# A nanobody against a Paenibacillus LytTR-type domain

An arginine on a target loop stood out at this site, with the nanobody's CDR3 gathered around it and helices rich in basic residues nearby. The target was an HTH LytTR-type domain-containing protein from Paenibacillus, possibly a single domain of it. All structures and binding effects here were predicted from modelled interfaces, and none was measured.

Target sequence: MSYLSVTGNADGSAGIITVDFQDILFLKSNTNESQSILVHTRGGIYYIMGLLRYWVKALNSSGCHFSIVDRGTAVNIDNVARLDRGFKVAYFNNPSDPSSQNCTIAYHRYRLVEKELTMINPDIVIG

Starting nanobody (VHH): QVKLQQSGGGLVQPGGSLRLSCAASESVFSENLAGWYRQAPGNQRELVATILSSGVTDYADSVKGRFTISRDNAKNTVYLQMNNLEPGDTAVYYCNLDDFSDPYRDNNYWGQGTQVTVSS

Predicted complex (target, then binder):
């Protein structure tokens, strides 16, 4: 199966929807709410509960290619479109919302992250 | 409360080999950047080798081809295989675990250090 159950807001009161794994761009720990994770998708930002390392393991065990690239941030490597070496930023394949299409990469890990991501997704544009 | 326990090391002649081990007290390596650093007296601590949870590795130029970093997630252990050792490899070696998955904790852990001495 290739779907994740998510909620429309952090406390679950907006109810449950499903998102296709291929629509997930990146996951980000919610720094304002312990054990809350923002699920950035092509269709919007949704929420799951738990630890980032738990969900990265679960998604990768289910056939995805997620990698933790910065503190509290994991990217879906298959959806990374471009890596900017100057600003250390990943951009994604989401033409409908350019402002939600990037995340930072830890400065001192950038070289290894670029190597890892481009090995898995050779279509990524550097620049 | 992750604790890193190092083992291995010691005195070896040039051309010899040693294997360093670094075992974590908890199951944390599957989500982490692990690495080995070294520090000779009077010098800054320098990176030797790193390995991502994905298995992607990187090496300092001075050790490439001679050292191999590896990890065993079932044993929560990272290794450094050091071959064809040279006197310039003499240093205290430290393992490091850097877990970026939790923004609420200091996830940068160091082992206690292991002396490696290469002398003729």
């Amino acid at each position: 199966m290739s779907y994740l159950s998510v909620t429309g807001n952090a406390d679950g009161s907006a109810g449950i929807i499903t998102v296709d794994f291929q629509d997930i761009l990146f996951l980000k720990s919610n720094t304002n709410e312990s054990q809350s994770i923002l699920v950035h998708t092509r269709g919007g930002i949704y929420y799951i509960m738990g630890l980032l390392r738990y969900w990265v393991k679960a998604l990768n065990s289910s056939g995805c290619h997620f990698s933790i690239v910065d503190r509290g941030t994991a990217v879906n490597i298959d959806n990374v479109a471009r890596l900017d070496r100057g600003f250390k930023v990943a951009y994604f394949n989401n033409p409908s919302d350019p402002s939600s299409q990037n995340c930072t990469i830890a400065y001192h890990r950038y070289r290894l992250v670029e190597k890892e991501l481009t090995m898995i997704n050779p279509d990524i544009v550097i620049g | 409360q992750v604790k890193l326990q190092q083992s291995g090391g010691g005195l070896v002649q040039p051309g010899g080999s040693l294997r360093l081990s670094c075992a974590a007290s908890e199951s944390v390596f599957s989500e982490n950047l692990a690495g080995w650093y070294r520090q000779a007296p009077g010098n800054q601590r320098e990176l030797v080798a790193t390995i991502l949870s994905s298995g992607v590795t990187d090496y300092a130029d001075s050790v490439k081809g001679r050292f191999t970093i590896s990890r065993d997630n079932a044993k929560n252990t990272v290794y450094l295989q050091m071959n064809n050792l040279e006197p310039g490899d003499t240093a205290v070696y430290y393992c490091n675990l850097d877990d970026f998955s939790d923004p609420y904790r200091d996830n940068n852990y160091w082992g206690q250090g292991t002396q490696v001495t290469v002398s003729s």

Residues are numbered sequentially along each chain, with no antibody numbering scheme. In the starting model, CDR3 lay against that loop arginine, the target's Arg71, while CDR2 covered the target's helical stretch from Arg111 to Glu116. Each mutant was compared with the parent sequence, meaning the best design up to that point.

## S30R

S30R, in CDR1, made no appreciable difference to predicted binding. The binder's Ser30 had only grazed the target's Lys57, and arginine placed a second positive charge near that lysine. Any repulsion was apparently tolerable at this peripheral position. The parent sequence was retained.

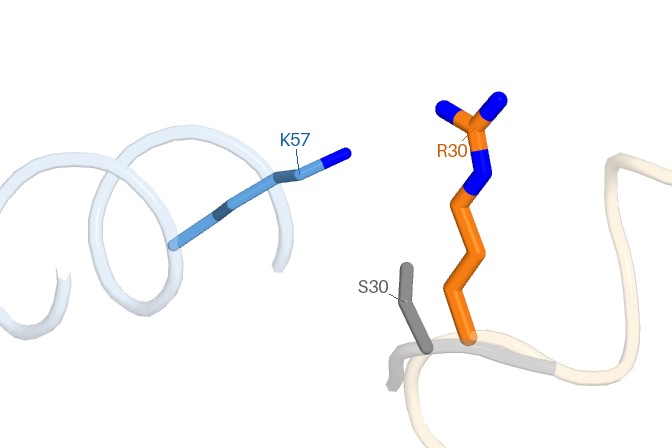
S30R beside the target's Lys57, with the old side chain in gray, the new one in orange and target residues in blue. Dashes in these pictures mark polar contacts in a single prediction; the text counts only contacts that most of the models share.

## S101F

The CDR3 mutation S101F was predicted to improve binding. Serine had rested against the target's Arg53 alone, whereas phenylalanine also reached the target's Leu52, Val56 and Ile68. The ring probably covered a hydrophobic patch that serine was too small and polar to use. This mutant became the parent sequence.

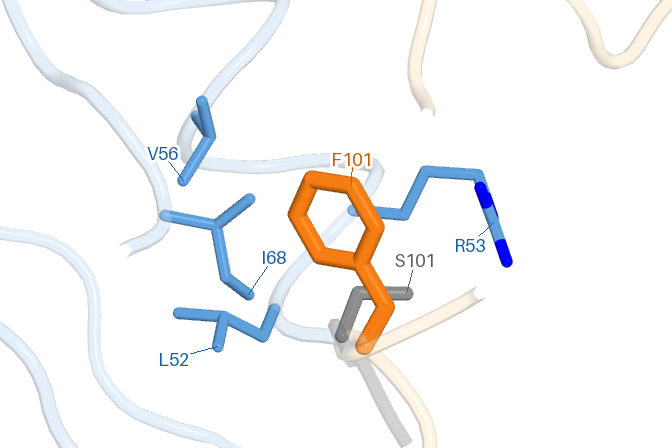
S101F with the target's Leu52, Arg53, Val56 and Ile68.

## D99L

D99L was predicted to destabilize the complex severely. The binder's Asp99, in CDR3, had formed a salt bridge with the target's Arg53 and a backbone hydrogen bond to its Arg71. The mutant could not be placed reliably on the target, so its contacts were unknown. Leucine cannot pair with arginine's charge, a plausible reason for the drop, and Asp99 stayed.

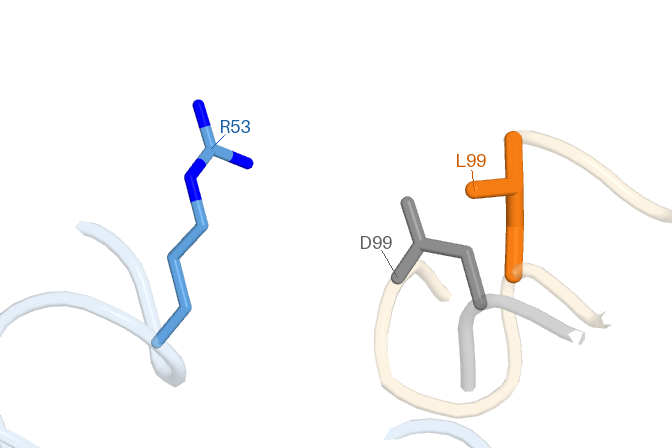
D99L and the target's Arg53.

## F100W

With F100W, the prediction stayed about level. The binder's Phe100, in CDR3, had lain against the target's Ile68, Asp70, Arg71, Ala106, His108 and Arg109, with a main-chain hydrogen bond to Gly72. Tryptophan preserved most of this, trading His108 for Val69. Elsewhere, the binder's Asn32 and Tyr37 gained hydrogen bonds, while its Asp106 lost a salt bridge to the target's Arg71. The larger ring offered no net advantage and was not kept.

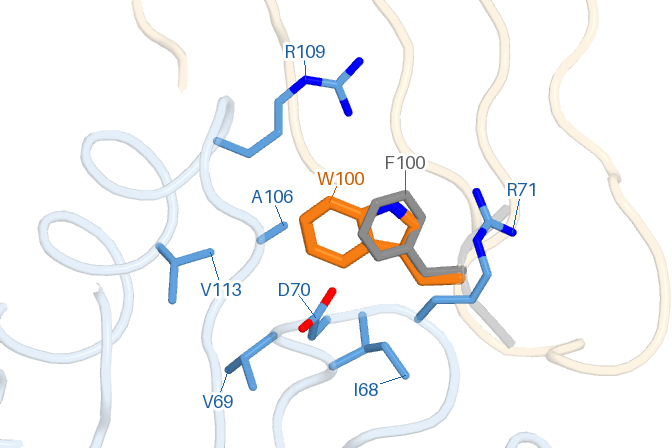
F100W among the target's Ile68, Val69, Asp70, Arg71, Ala106, Arg109 and Val113.

## V56W and F100N

Together, V56W and F100N came out far behind in the prediction. The binder's Val56, in CDR2, had nestled against the target's Lys115, Glu116 and Met119, but the mutant gave no trustworthy binding geometry. Tryptophan may have been too bulky there, or asparagine may have given up the packing of the binder's Phe100 without compensation. The effects could not be separated, and both mutations were dropped.

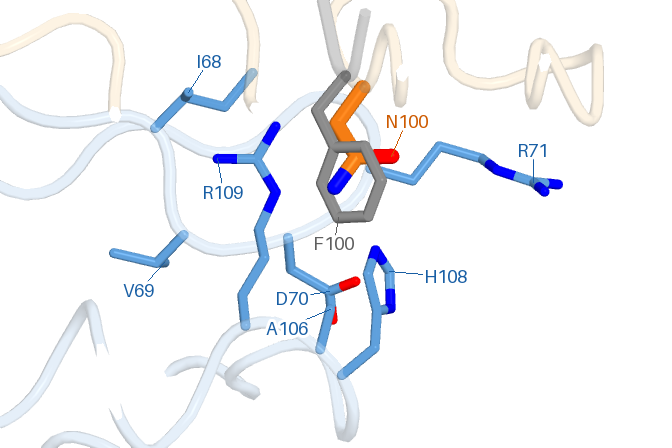
F100N with the target's Ile68 to Arg71, Ala106, His108 and Arg109.

## F100I

F100I was expected neither to help nor to hurt. Isoleucine touched only the target's Ile68, and the hydrogen bond to Gly72 disappeared. Meanwhile, the binder's Tyr59 gained a backbone hydrogen bond, and its Asp61 a salt bridge, to the target's Arg111. These may have offset the losses, but the broad contacts of the aromatic ring evidently were dispensable in this model. The parent sequence did not change.

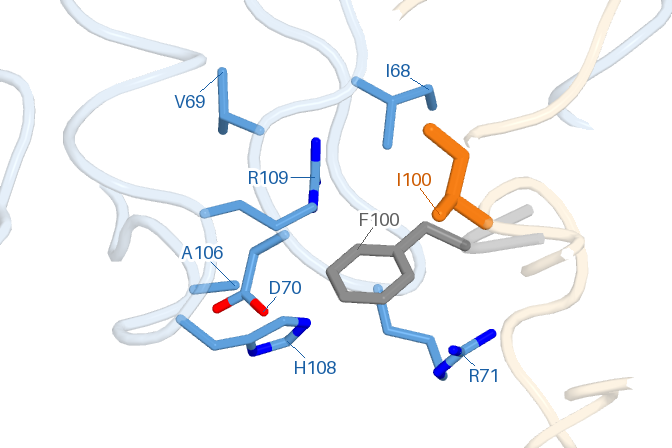
F100I with the target's Ile68 to Arg71, Ala106, His108 and Arg109.

## F101L

F101L was predicted to impair binding. Leucine still met the target's Arg53 and Ile68 but no longer reached its Leu52 or Val56. Hydrophobicity alone therefore seemed insufficient, and the breadth of a flat ring probably mattered. The binder kept Phe101.

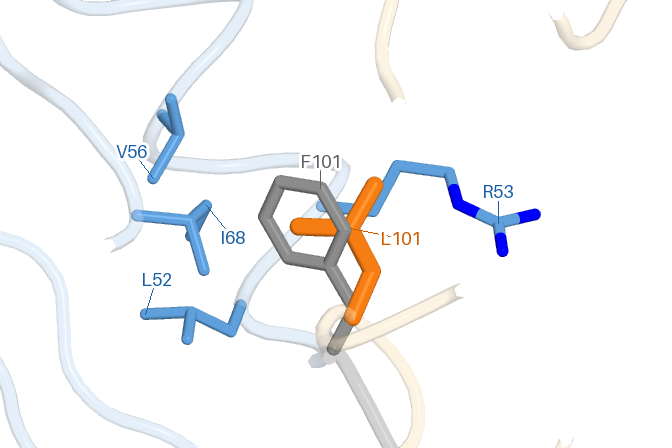
F101L with the target's Leu52, Arg53, Val56 and Ile68.

## D98E

D98E, in CDR3, came out ahead in the prediction. Aspartate had hydrogen-bonded to the target's His108. Glutamate kept that bond, leaned against the histidine, and added a salt bridge and a backbone hydrogen bond to the target's Arg109. Since the charge was unchanged, the gain likely came from the extra methylene bringing the carboxylate within reach of the arginine. The mutation was carried forward.

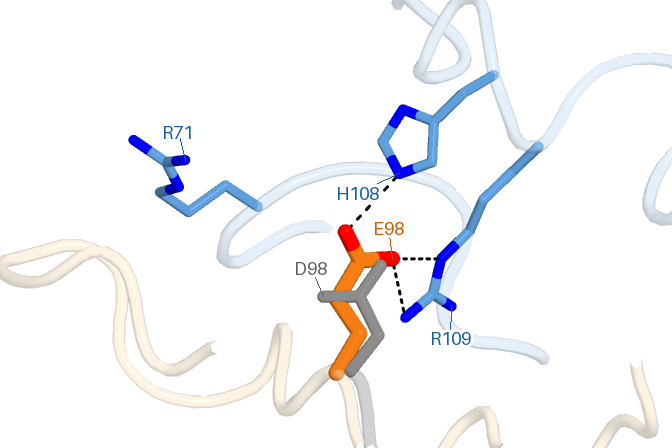
D98E near the target's Arg71, His108 and Arg109.

## T50H and F100D

The combination of T50H and F100D was predicted to stabilize the complex. In CDR2, threonine had hardly reached the target's Leu112, whereas histidine sat against it. In CDR3, aspartate gave up most of phenylalanine's packing, but kept the target's Arg71 contact and Gly72 hydrogen bond and formed a salt bridge with its Arg109. The binder's Glu98 lost its backbone bond to that arginine.

Fuller packing, better charge pairing or both could explain the gain, as neither mutation was tried alone. Both entered the parent sequence.

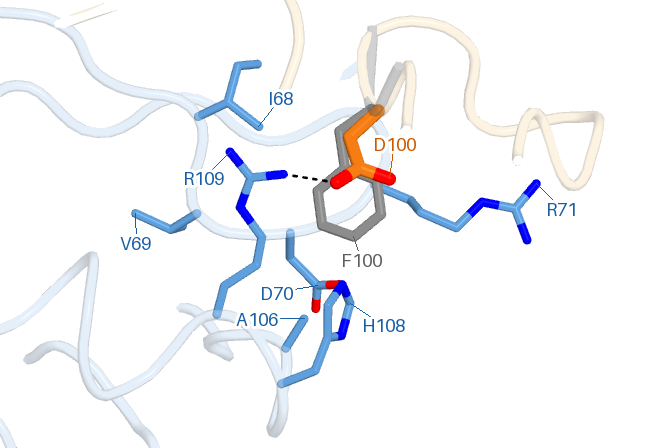
F100D with the target's Ile68 to Arg71, Ala106, His108 and Arg109.

## S54I and T57I

S54I with T57I, both in CDR2, was expected to hurt substantially. The binder's Ser54 had hydrogen-bonded to the target's Glu116, and isoleucine offered only nonpolar contact in its place. The backbone bond from binder position 57 to the target's Lys115 survived. Putting a greasy side chain against a carboxylate that had lost its partner was a plausible cause, though T57I may have contributed. Neither was kept.

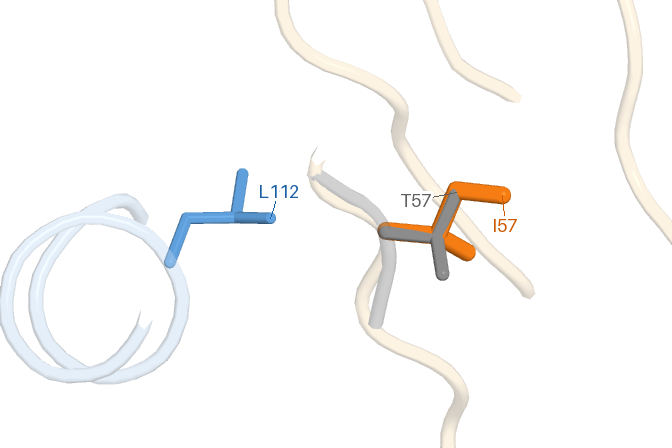
T57I and the target's Leu112.

## V56I and D58Y

Pairing V56I with D58Y was predicted to impair binding severely. In the parent's CDR2, Val56 had touched the target's Lys115 and Glu116, while Asp58 lay against the target's Arg111 and Leu112 and formed salt bridges with Arg111 and Lys115. No dependable model of the mutant complex emerged. Losing the negative charge was a more drastic change than enlarging valine, but this mutant could not apportion the damage. It was discarded.

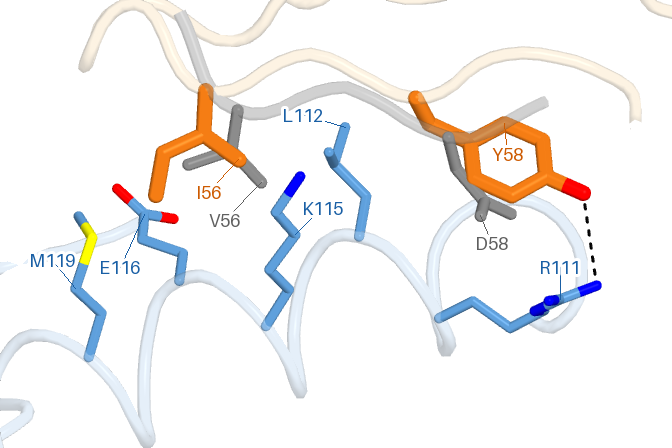
V56I and D58Y with the target's Arg111, Leu112, Lys115, Glu116 and Met119.

## L33I

The CDR1 mutation L33I came out behind in the prediction. Both leucine and isoleucine rested against the target's Arg109, and the binder's His50 and Asp100 even gained packing in the mutant. The contacts did not explain the decline. Leu33 was retained.

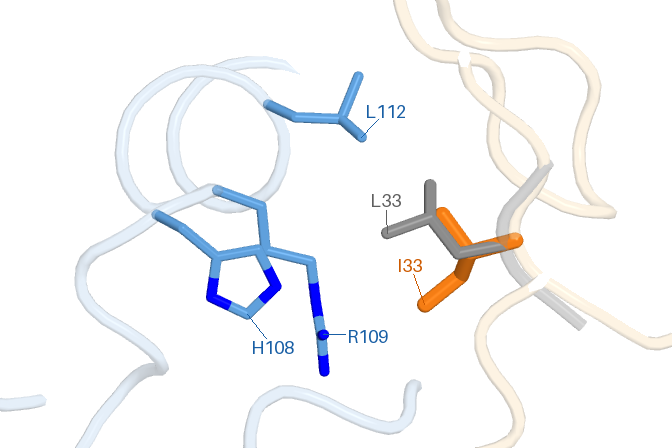
L33I near the target's His108, Arg109 and Leu112.

## D58H

D58H was predicted to be strongly destabilizing. The mutant had no reliable placement on the target, and a mostly neutral histidine would be unable to replace aspartate's salt bridges to the target's Arg111 and Lys115. This single mutation supported the inference that binder position 58 needed a small acidic side chain, in line with the mutant containing D58Y. Asp58 stayed.

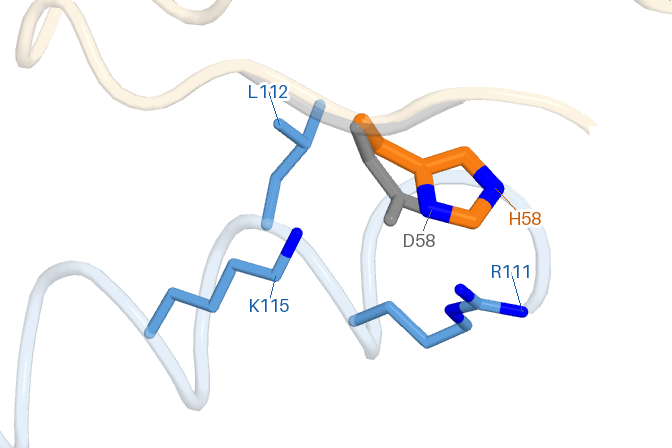
D58H, laid onto the parent's pose, with the target's Arg111, Leu112 and Lys115.

## F101Y

F101Y left predicted binding essentially unchanged. Like phenylalanine, tyrosine spanned the target's Leu52, Arg53, Val56 and Ile68, and its hydroxyl found no new partner. This fitted the idea that the aromatic ring did the work. The parent sequence kept phenylalanine.

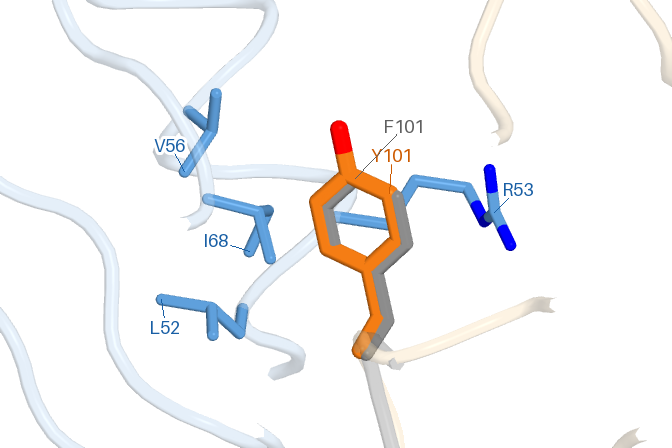
F101Y with the target's Leu52, Arg53, Val56 and Ile68.

## D100E and D102I

D100E together with D102I, both in CDR3, was expected to hurt. Glutamate preserved the bonds to the target's Gly72 and Arg109, but its packing moved from Arg71 to Ile68 and Arg109. At binder position 102, both side chains only brushed the target's Arg71. Further along, the binder's Tyr104 lost its hydrogen bond to the target's Asn30 backbone and its contact with Thr31. The loop may have shifted, but neither mutation could be singled out, and both were dropped.

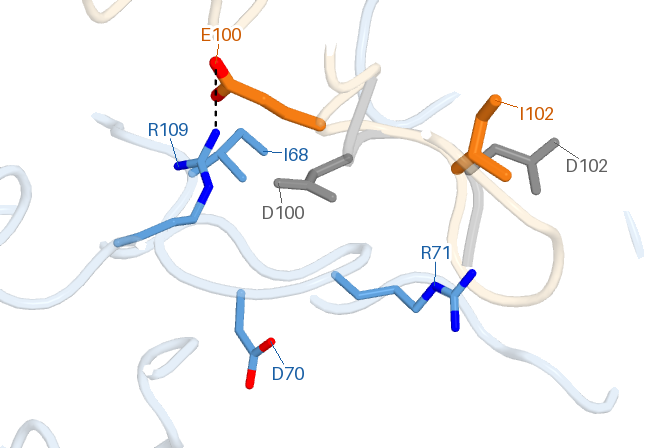
D100E and D102I with the target's Ile68, Asp70, Arg71 and Arg109.

## D102V and D106N

For D102V with D106N, the predicted effect was about neutral. Both CDR3 aspartates had been at the fringe of the target's Arg71. The binder's Val102 gained a backbone hydrogen bond to it, while Asn106 remained marginal. The binder's Tyr104 lost the same contacts as in the previous mutant, so that loss alone seemed a poor explanation for the earlier decline. The parent sequence stood.

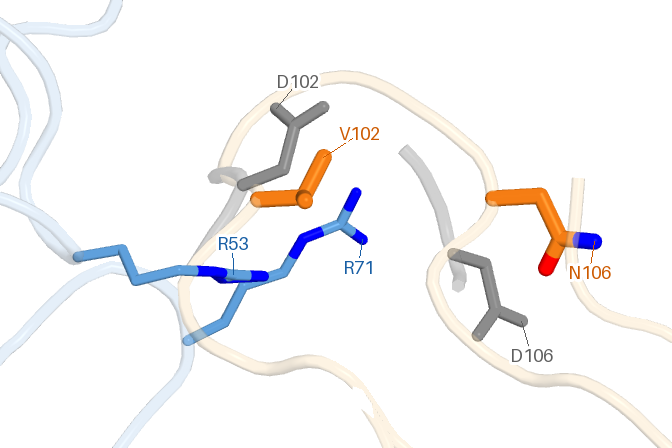
D102V and D106N with the target's Arg53 and Arg71.

## The resulting design

The best design carried T50H, D98E, F100D and S101F. It came out far ahead of the starting nanobody in the prediction, and its interface was modelled with confidence.

Final sequence: QVKLQQSGGGLVQPGGSLRLSCAASESVFSENLAGWYRQAPGNQRELVAHILSSGVTDYADSVKGRFTISRDNAKNTVYLQMNNLEPGDTAVYYCNLEDDFDPYRDNNYWGQGTQVTVSS

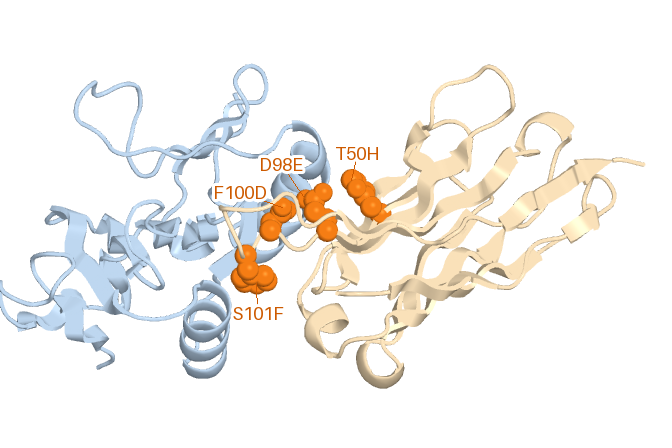
The final complex, with the target in pale blue, the binder in pale orange and the side chains that differ from the start as orange spheres.

## What this target wants from a binder

The predictions favored well-placed acidic side chains against this basic surface. The clearest cases were the binder's Asp58 facing the target's Arg111 and Lys115, Asp99 facing Arg53, and Glu98 reaching His108 and Arg109. They also favored an aromatic ring, phenylalanine or tyrosine, at binder position 101, over the target's Leu52, Arg53, Val56 and Ile68.

Binder position 100 was more permissive: phenylalanine, tryptophan and isoleucine were comparable, and aspartate came out ahead in combination with His50. Backbone hydrogen bonds from CDR3 to the target's Arg71 and Gly72, and from CDR2 to its Lys115, completed the modelled interface.

The predictions argued against removing the charge at binder position 58 or 99, shrinking the ring at 101 to leucine, or swapping Leu33 for isoleucine. On the weaker evidence of paired mutations, they also favored keeping the binder's Ser54 as a polar partner for the target's Glu116, along with its neighbours Val56 and Thr57.